The target is a DUF1488 domain-containing protein from Paraburkholderia, and the binder is a nanobody.

Target sequence: MDITFPPSVPQYDAQCYTLVFPVCVDGKRIECGITAEALEDHFGARSVRETDLVEAFDEHRHAIEDTAVTLIRATRGAPVLLHSGVFRVYGS

Starting nanobody: QLQLVESGGGLVQAGGSLRLSCTASGSAYSMGWFRQGPGKEREFVAYIWIIDGRIYYADSVKGRFTISRDNAKNTLYLQMNSLKSEDTAVYYCAALDDDYGLELVWGKGTRVTVSS

A model of the two together, with the target as the first chain:
């Protein structure tokens, strides 16, 4: 299973407090999300404002992407949501 | 631990319809349907992120299958229309537990056979 992350600006969904970014799994594009709570709890986001969330994401992109790879493999390529509980186990 | 029970599988002729159900014993962040055909690896079919309601379909089922939820019954449905022989598989319900959810919890599966 080949997993790559296209260079892309993450999209913020303010109604769901989720930052969305793309991933390619064996050449197929799927979407990943990370919750604002996860960015605040584990990655230093100052608030749920879009600019604070994007900054936290960009500063910690590699760690977030590494955790996404783990969950994508566990779900056999299904779309994934990275909530705060995911990072308690794997988000070191 | 979260328990998932599927039902609704059976034998159906091509072009027919079936509705699968999956009842969960507790809360989940996301739920979905996967399937495993004979001699194939398990593949994603349809998935919903419960927190924000986003719904995803595999390309092979778009326009034919519809995922839905009854929140009061904690039940996930898969309406399968215009069934084809390649839809023959064991269909699994899967969910991410709302506590420490890095691994999917799986049901035991329900068999769907589409005859031509």
């Amino acid at each position: 299973m080949d997993i790559t992350f296209p260079p892309s600006v993450p999209q913020y969904d303010a109604q769901c407090y989720t930052l969305v970014f793309p991933v390619c799994v064996d050449g197929k594009r799927i979407e990943c999300g990370i919750t604002a709570e996860a960015l605040e709890d584990h990655f230093g986001a100052r608030s749920v404002r879009e600019t604070d969330l994007v900054e936290a994401f960009d500063e910690h992109r590699h760690a977030i992407e590494d955790t996404a790879v783990t969950l994508i493999r566990a779900t056999r390529g299904a779309p994934v949501l990275l909530h705060s509980g995911v990072f308690r186990v794997y988000g070191s | 631990q979260l328990q998932l029970v599927e039902s609704g599988g059976g034998l159906v002729q091509a072009g027919g319809s079936l509705r699968l159900s999956c009842t969960a014993s507790g809360s989940a962040y996301s739920m979905g349907w996967f399937r495993q055909g004979p001699g194939k690896e398990r593949e994603f079919v349809a998935y919903i992120w419960i927190i924000d309601g986003r719904i995803y379909y595999a390309d092979s089922v778009k326009g034919r299958f519809t995922i839905s939820r009854d929140n009061a019954k904690n039940t996930l449905y898969l309406q399968m229309n215009s069934l084809k022989s390649e839809d023959t598989a064991v269909y699994y319900c899967a969910a991410l537990d709302d506590d420490y959810g890095l691994e999917l919890v799986w049901g035991k599966g329900t068999r769907v056979t589409v005859s031509s």

The site centres on the target loop containing Ala78, Pro79, Val80 and Leu81. It is flanked by strands bearing the acidic Asp13 and Glu31, and by helices presenting Leu71, Thr75 and Val86. Numbering runs sequentially along each chain rather than by an antibody scheme. All structures and effects on binding are computed; none is measured.

## Round 1: position 47

Mutating nanobody tyrosine 47 to arginine makes predicted affinity fall sharply. Tyr47 only grazes target Pro79, yet the variant cannot be placed reliably. A long, charged side chain probably suits this nonpolar loop poorly.

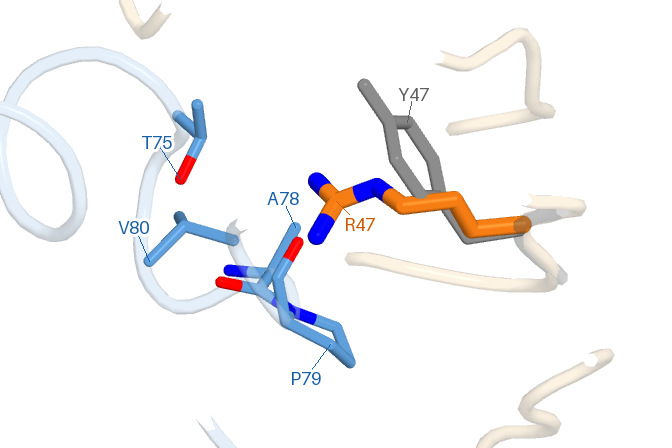
Tyrosine 47 to arginine, overlaid on the earlier pose near target Thr75, Ala78, Pro79 and Val80, with the old side chain gray, the new orange and target residues blue. In every panel, a dashed line is a polar contact in that particular model; the description keeps to bonds found in a majority of the models.

## Round 2: positions 100 and 104

With tyrosine 100 to arginine and leucine 104 to alanine, computed binding goes up, and this variant becomes the working design. Neither residue at 100 holds a steady contact. Leu104 rests on target Thr75, whereas Ala104 only brushes Ala74 and Thr75. Binder Tyr29 gains packing on target Leu81, and binder Tyr47 on Ala78 and Pro79, suggesting a closer fit against the loop.

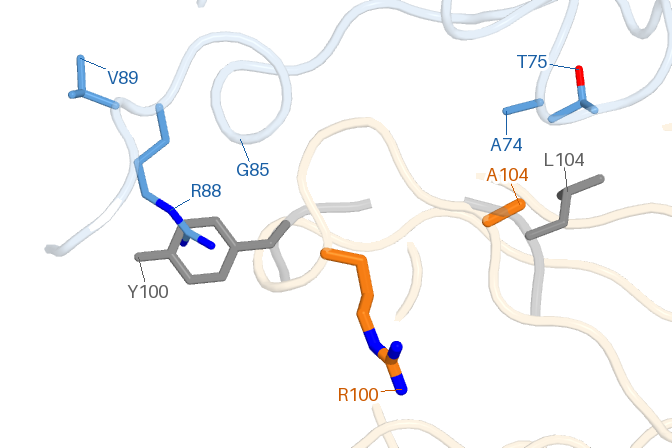
Leucine 104 to alanine and tyrosine 100 to arginine, with target Ala74, Thr75 and Arg88.

## Round 3: position 55

Isoleucine 55 to threonine lowers predicted affinity. Neither side chain steadily touches the target, so the effect is presumably indirect. Binder Tyr29 and Ile51 lose their packing on target Leu81 and His83 respectively, and binder Asp52 loses its hydrogen bond to Thr18.

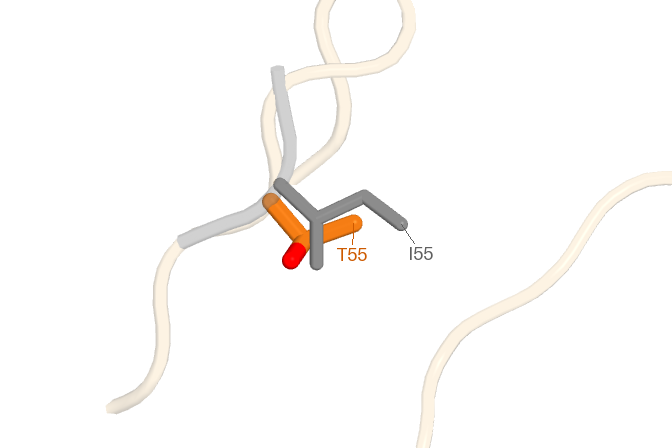
Isoleucine 55 to threonine, with no target residue near enough to draw.

## Round 4: position 49

Changing tryptophan 49 to phenylalanine sends computed binding far down. Trp49 lies against target Cys32, Gly33, Pro79, Val80 and Leu81 and hydrogen-bonds to the Pro79 backbone. Phenylalanine is smaller and lacks the indole NH, which may explain why no dependable binding mode emerges.

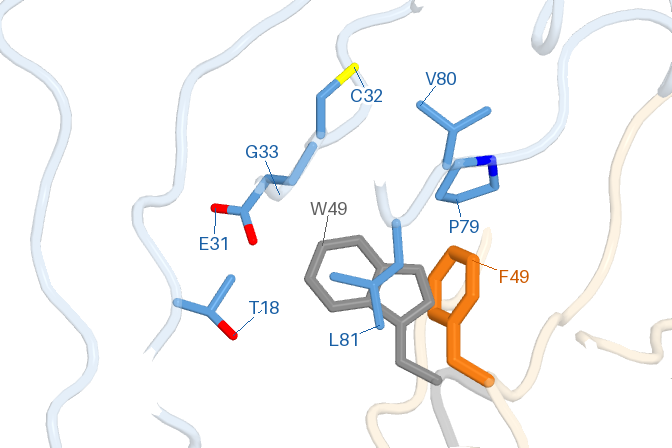
Tryptophan 49 to phenylalanine, with target Cys32, Gly33, Pro79, Val80 and Leu81.

## Round 5: positions 47 and 52

Tyrosine 47 to valine is paired with aspartate 52 to leucine, and predicted affinity falls. Val47 keeps contact with target Pro79 but not Ala78. Leu52 still meets target Cys16 and replaces the Thr18 hydrogen bond with packing. Binder Asp98 also loses some contact with target His83 and Gly85. Either mutation could be responsible.

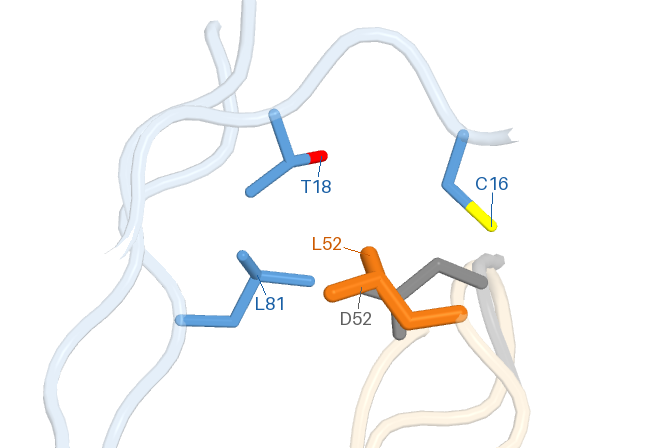
Aspartate 52 to leucine, with target Cys16, Thr18 and Leu81.

## Round 6: position 29

After tyrosine 29 to glutamine, computed binding goes down. The tyrosine covers target Leu81 and His83, while glutamine reaches only His83, and binder Asp98 loses its hydrogen bond to that histidine. A broad ring seems to fit this patch better than a flexible amide.

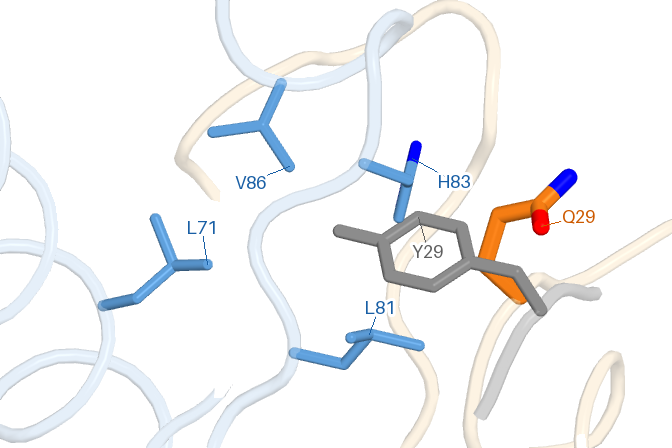
Tyrosine 29 to glutamine, with target Leu71, Leu81, His83 and Val86.

## Round 7: positions 49 and 52

Combining tryptophan 49 to aspartate with aspartate 52 to valine brings a steep fall in predicted affinity. The complex is no longer modelled with confidence. Losing the indole against the nonpolar loop is a plausible cause given round 4, although valine also cannot make the side-chain hydrogen bond to target Thr18.

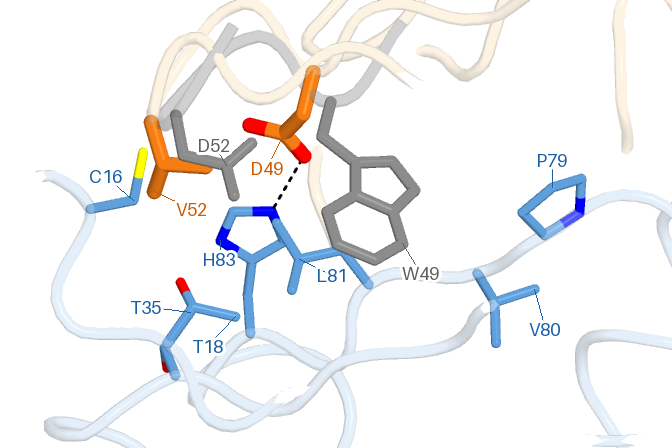
Tryptophan 49 to aspartate and aspartate 52 to valine, with target Cys16, Thr18, Pro79 and Leu81.

## Round 8: position 54

Arginine 54 to lysine leaves computed binding about level, and arginine stays. Arg54 forms salt bridges with target Asp13 and Glu31, while lysine keeps only the one to Asp13. The Glu31 bridge apparently adds little.

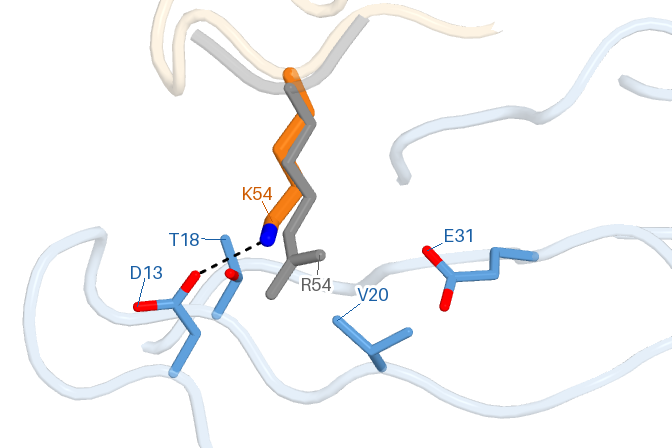
Arginine 54 to lysine, with target Asp13, Thr18, Val20 and Glu31.

## Round 9: position 52

With aspartate 52 to serine, predicted affinity rises, and Ser52 joins the working design. Serine keeps the contact with target Cys16 but gives up the Thr18 hydrogen bond. Shedding a carboxylate, which is costly to pull out of water, may outweigh that loss.

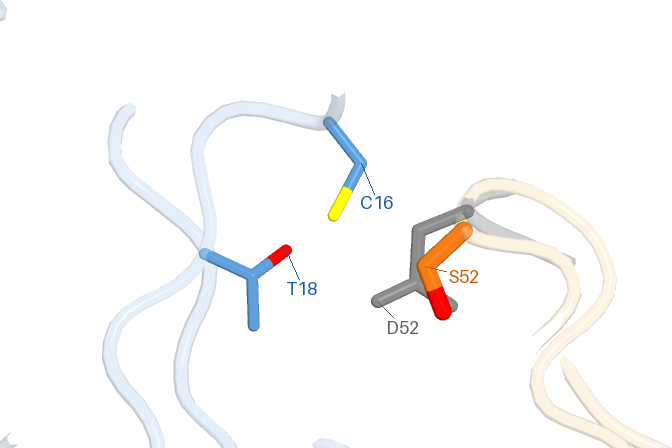
Aspartate 52 to serine, with target Cys16 and Thr18.

## Round 10: position 56

Tyrosine 56 to isoleucine brings computed binding down. Isoleucine still sits against target Glu31 and Pro79, but it cannot supply the tyrosine's hydrogen bond to Glu31, a likely reason for the decline. Elsewhere, binder Glu43 gains a salt bridge to target Lys28, but binder Arg42 approaches the like-charged target Arg76.

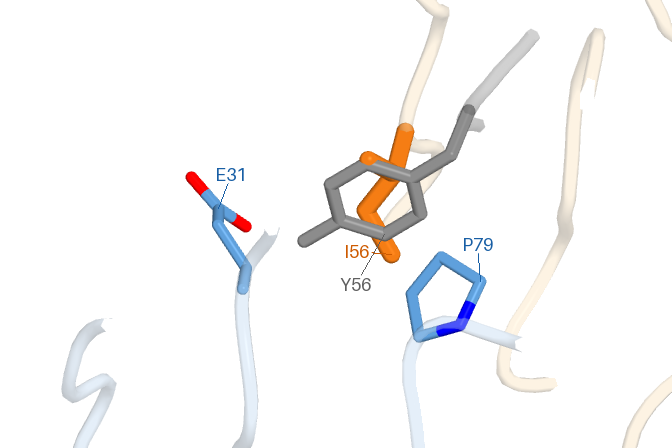
Tyrosine 56 to isoleucine, with target Glu31 and Pro79.

## Round 11: positions 100 and 102

When arginine 100 to serine accompanies leucine 102 to proline, predicted affinity falls. Position 100 still has no stable partner. Leu102 spans target Thr70, Leu71 and Val86, whereas proline misses Val86, and binder Ile51 and Asp98 stop packing against target His83. Proline's short reach may contribute, though the mutations are not separated.

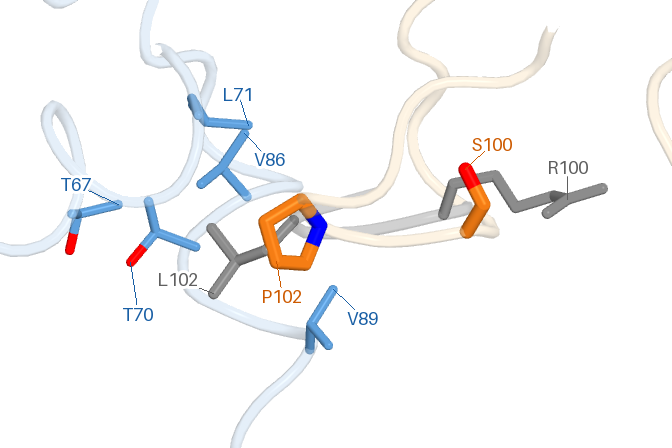
Leucine 102 to proline and arginine 100 to serine, with target Thr70, Leu71 and Val86.

## Round 12: position 52

Serine 52 to asparagine makes little difference to predicted affinity, so serine remains. Asparagine keeps target Cys16 and restores the Thr18 hydrogen bond, while binder Asp98 loses contacts with target His83 and Gly85. That a neutral amide matches serine suggests that aspartate's drawback is its charge.

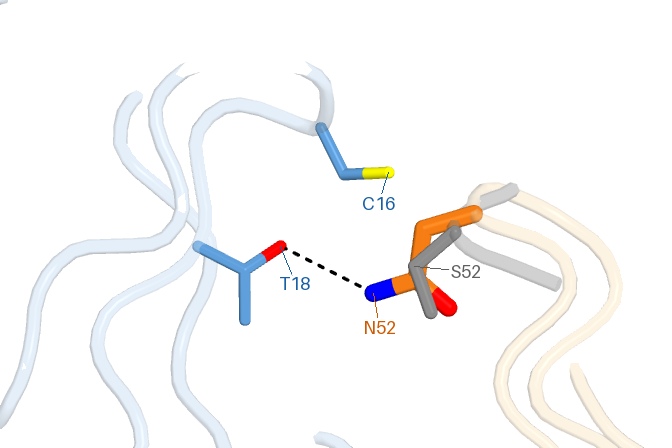
Serine 52 to asparagine, with target Cys16 and Thr18.

## Round 13: positions 54 and 100

With arginine 54 to lysine and arginine 100 to tyrosine, computed binding holds roughly steady, and neither is kept. Lys54 again bridges to target Asp13 but not Glu31, Tyr100 finds no lasting contact, and binder Asp99 gains a salt bridge to target Arg88. Together with round 8, this suggests that arginine and tyrosine serve about equally at 100.

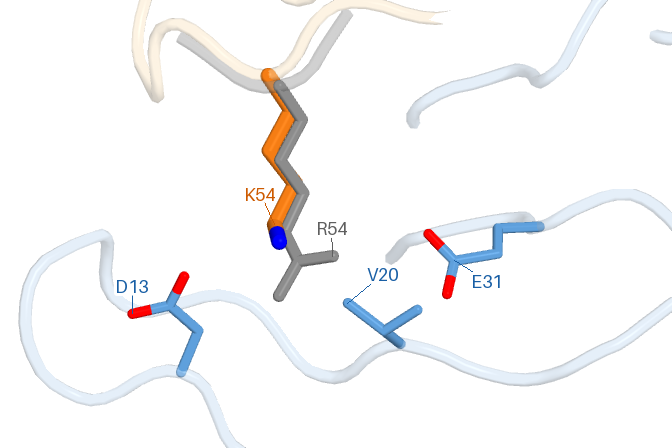
Arginine 54 to lysine, with target Asp13, Val20 and Glu31.

## Round 14: position 51

Isoleucine 51 to glutamate raises predicted affinity and is carried forward. Ile51 leans on target His83, whereas glutamate has no steady partner, so the contacts do not explain the gain.

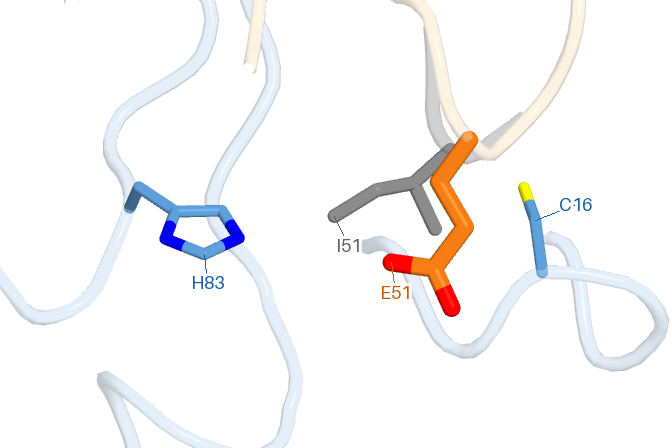
Isoleucine 51 to glutamate, with target Cys16 and His83.

## Round 15: positions 98 and 102

Aspartate 98 to lysine together with leucine 102 to tyrosine drives computed binding sharply down. In the working design, Asp98 hydrogen-bonds to target His83 and the Gly85 backbone, and through its own backbone to Arg88. The variant has no trustworthy placement. Charge reversal could disrupt this network, or tyrosine could crowd the leucine's place on target Thr70, Leu71 and Val86.

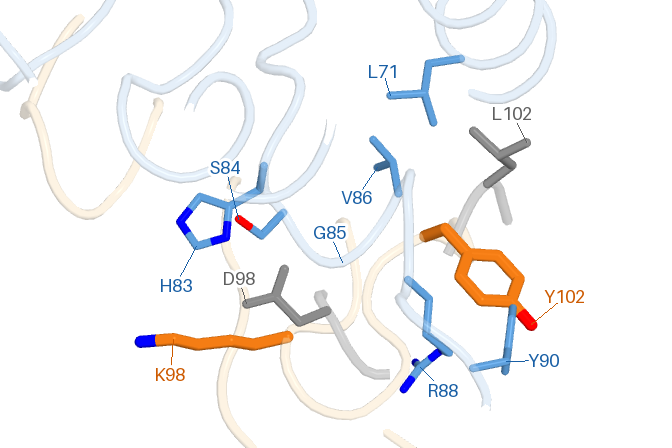
Leucine 102 to tyrosine and aspartate 98 to lysine, overlaid on the earlier pose near target Leu71, His83, Gly85, Val86 and Arg88.

## Round 16: position 102

On changing leucine 102 to isoleucine, predicted affinity falls. Isoleucine retains target Thr70 and Leu71 but exchanges Val86 for Tyr90. Since the isomers are similarly hydrophobic, shape seems to matter, and proline also misses Val86 in round 11.

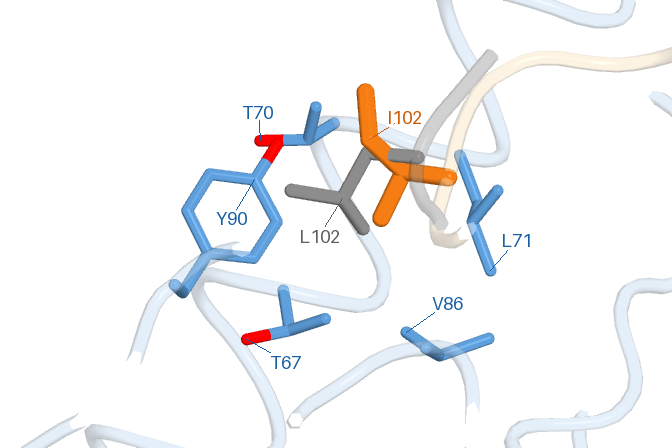
Leucine 102 to isoleucine, with target Thr70, Leu71, Val86 and Tyr90.

## Round 17: positions 100 and 104

With arginine 100 to leucine and alanine 104 to proline, computed binding goes up, and both are kept. Arg100 by now skims target Arg88, while Leu100 has no persistent contact. Pro104 settles on target Ala74, which alanine only brushes. Binder Leu96 and Trp106 leave target Thr75, and binder Tyr29 loses a hydrogen bond to the Leu81 backbone. Proline may stiffen the binder loop, but neither mutation is tested alone.

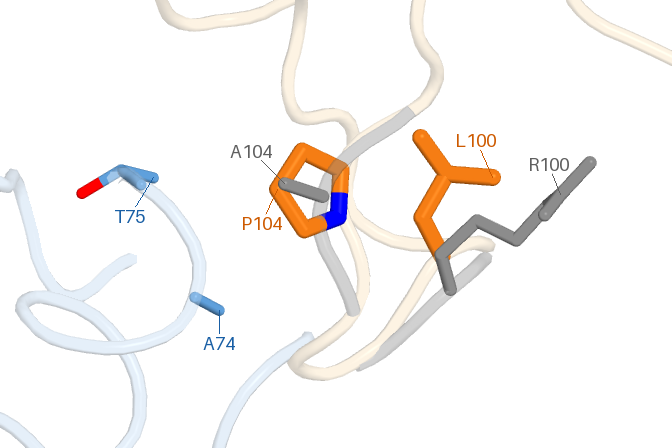
Alanine 104 to proline and arginine 100 to leucine, with target Ala74 and Thr75.

## The resulting design

The round 17 variant is the best overall. It differs from the start by Glu51, Ser52, Leu100 and Pro104, with far higher predicted affinity and a confidently modelled interface.

Final nanobody: QLQLVESGGGLVQAGGSLRLSCTASGSAYSMGWFRQGPGKEREFVAYIWIESGRIYYADSVKGRFTISRDNAKNTLYLQMNSLKSEDTAVYYCAALDDDLGLEPVWGKGTRVTVSS

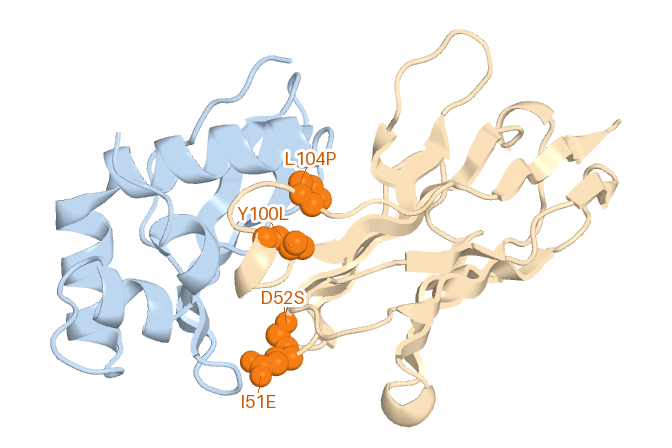
The final complex, with the target pale blue, the binder pale orange and side chains that differ from the start as orange spheres.

The predictions favor a binder that covers the target's Ala78 to Leu81 loop with aromatic side chains. Binder Trp49 supplies both broad packing and a hydrogen bond to the target backbone, supported by Tyr29, Tyr47 and the untested Phe34 and Phe44. On the acidic strands, they favor binder Tyr56 donating to target Glu31, and accept arginine or lysine at 54 opposite target Asp13. On the helical side, they favor keeping binder Asp98 against target His83 and Gly85, and binder Leu102 within reach of target Val86.

At the edges, a small, neutral polar residue is preferred at binder position 52, along with glutamate at 51 and the pairing of Leu100 with Pro104. The predictions argue against replacing the contacting aromatics with smaller or charged residues, reshaping Leu102, or assuming that a residue without target contacts, such as binder Ile55, is free to change.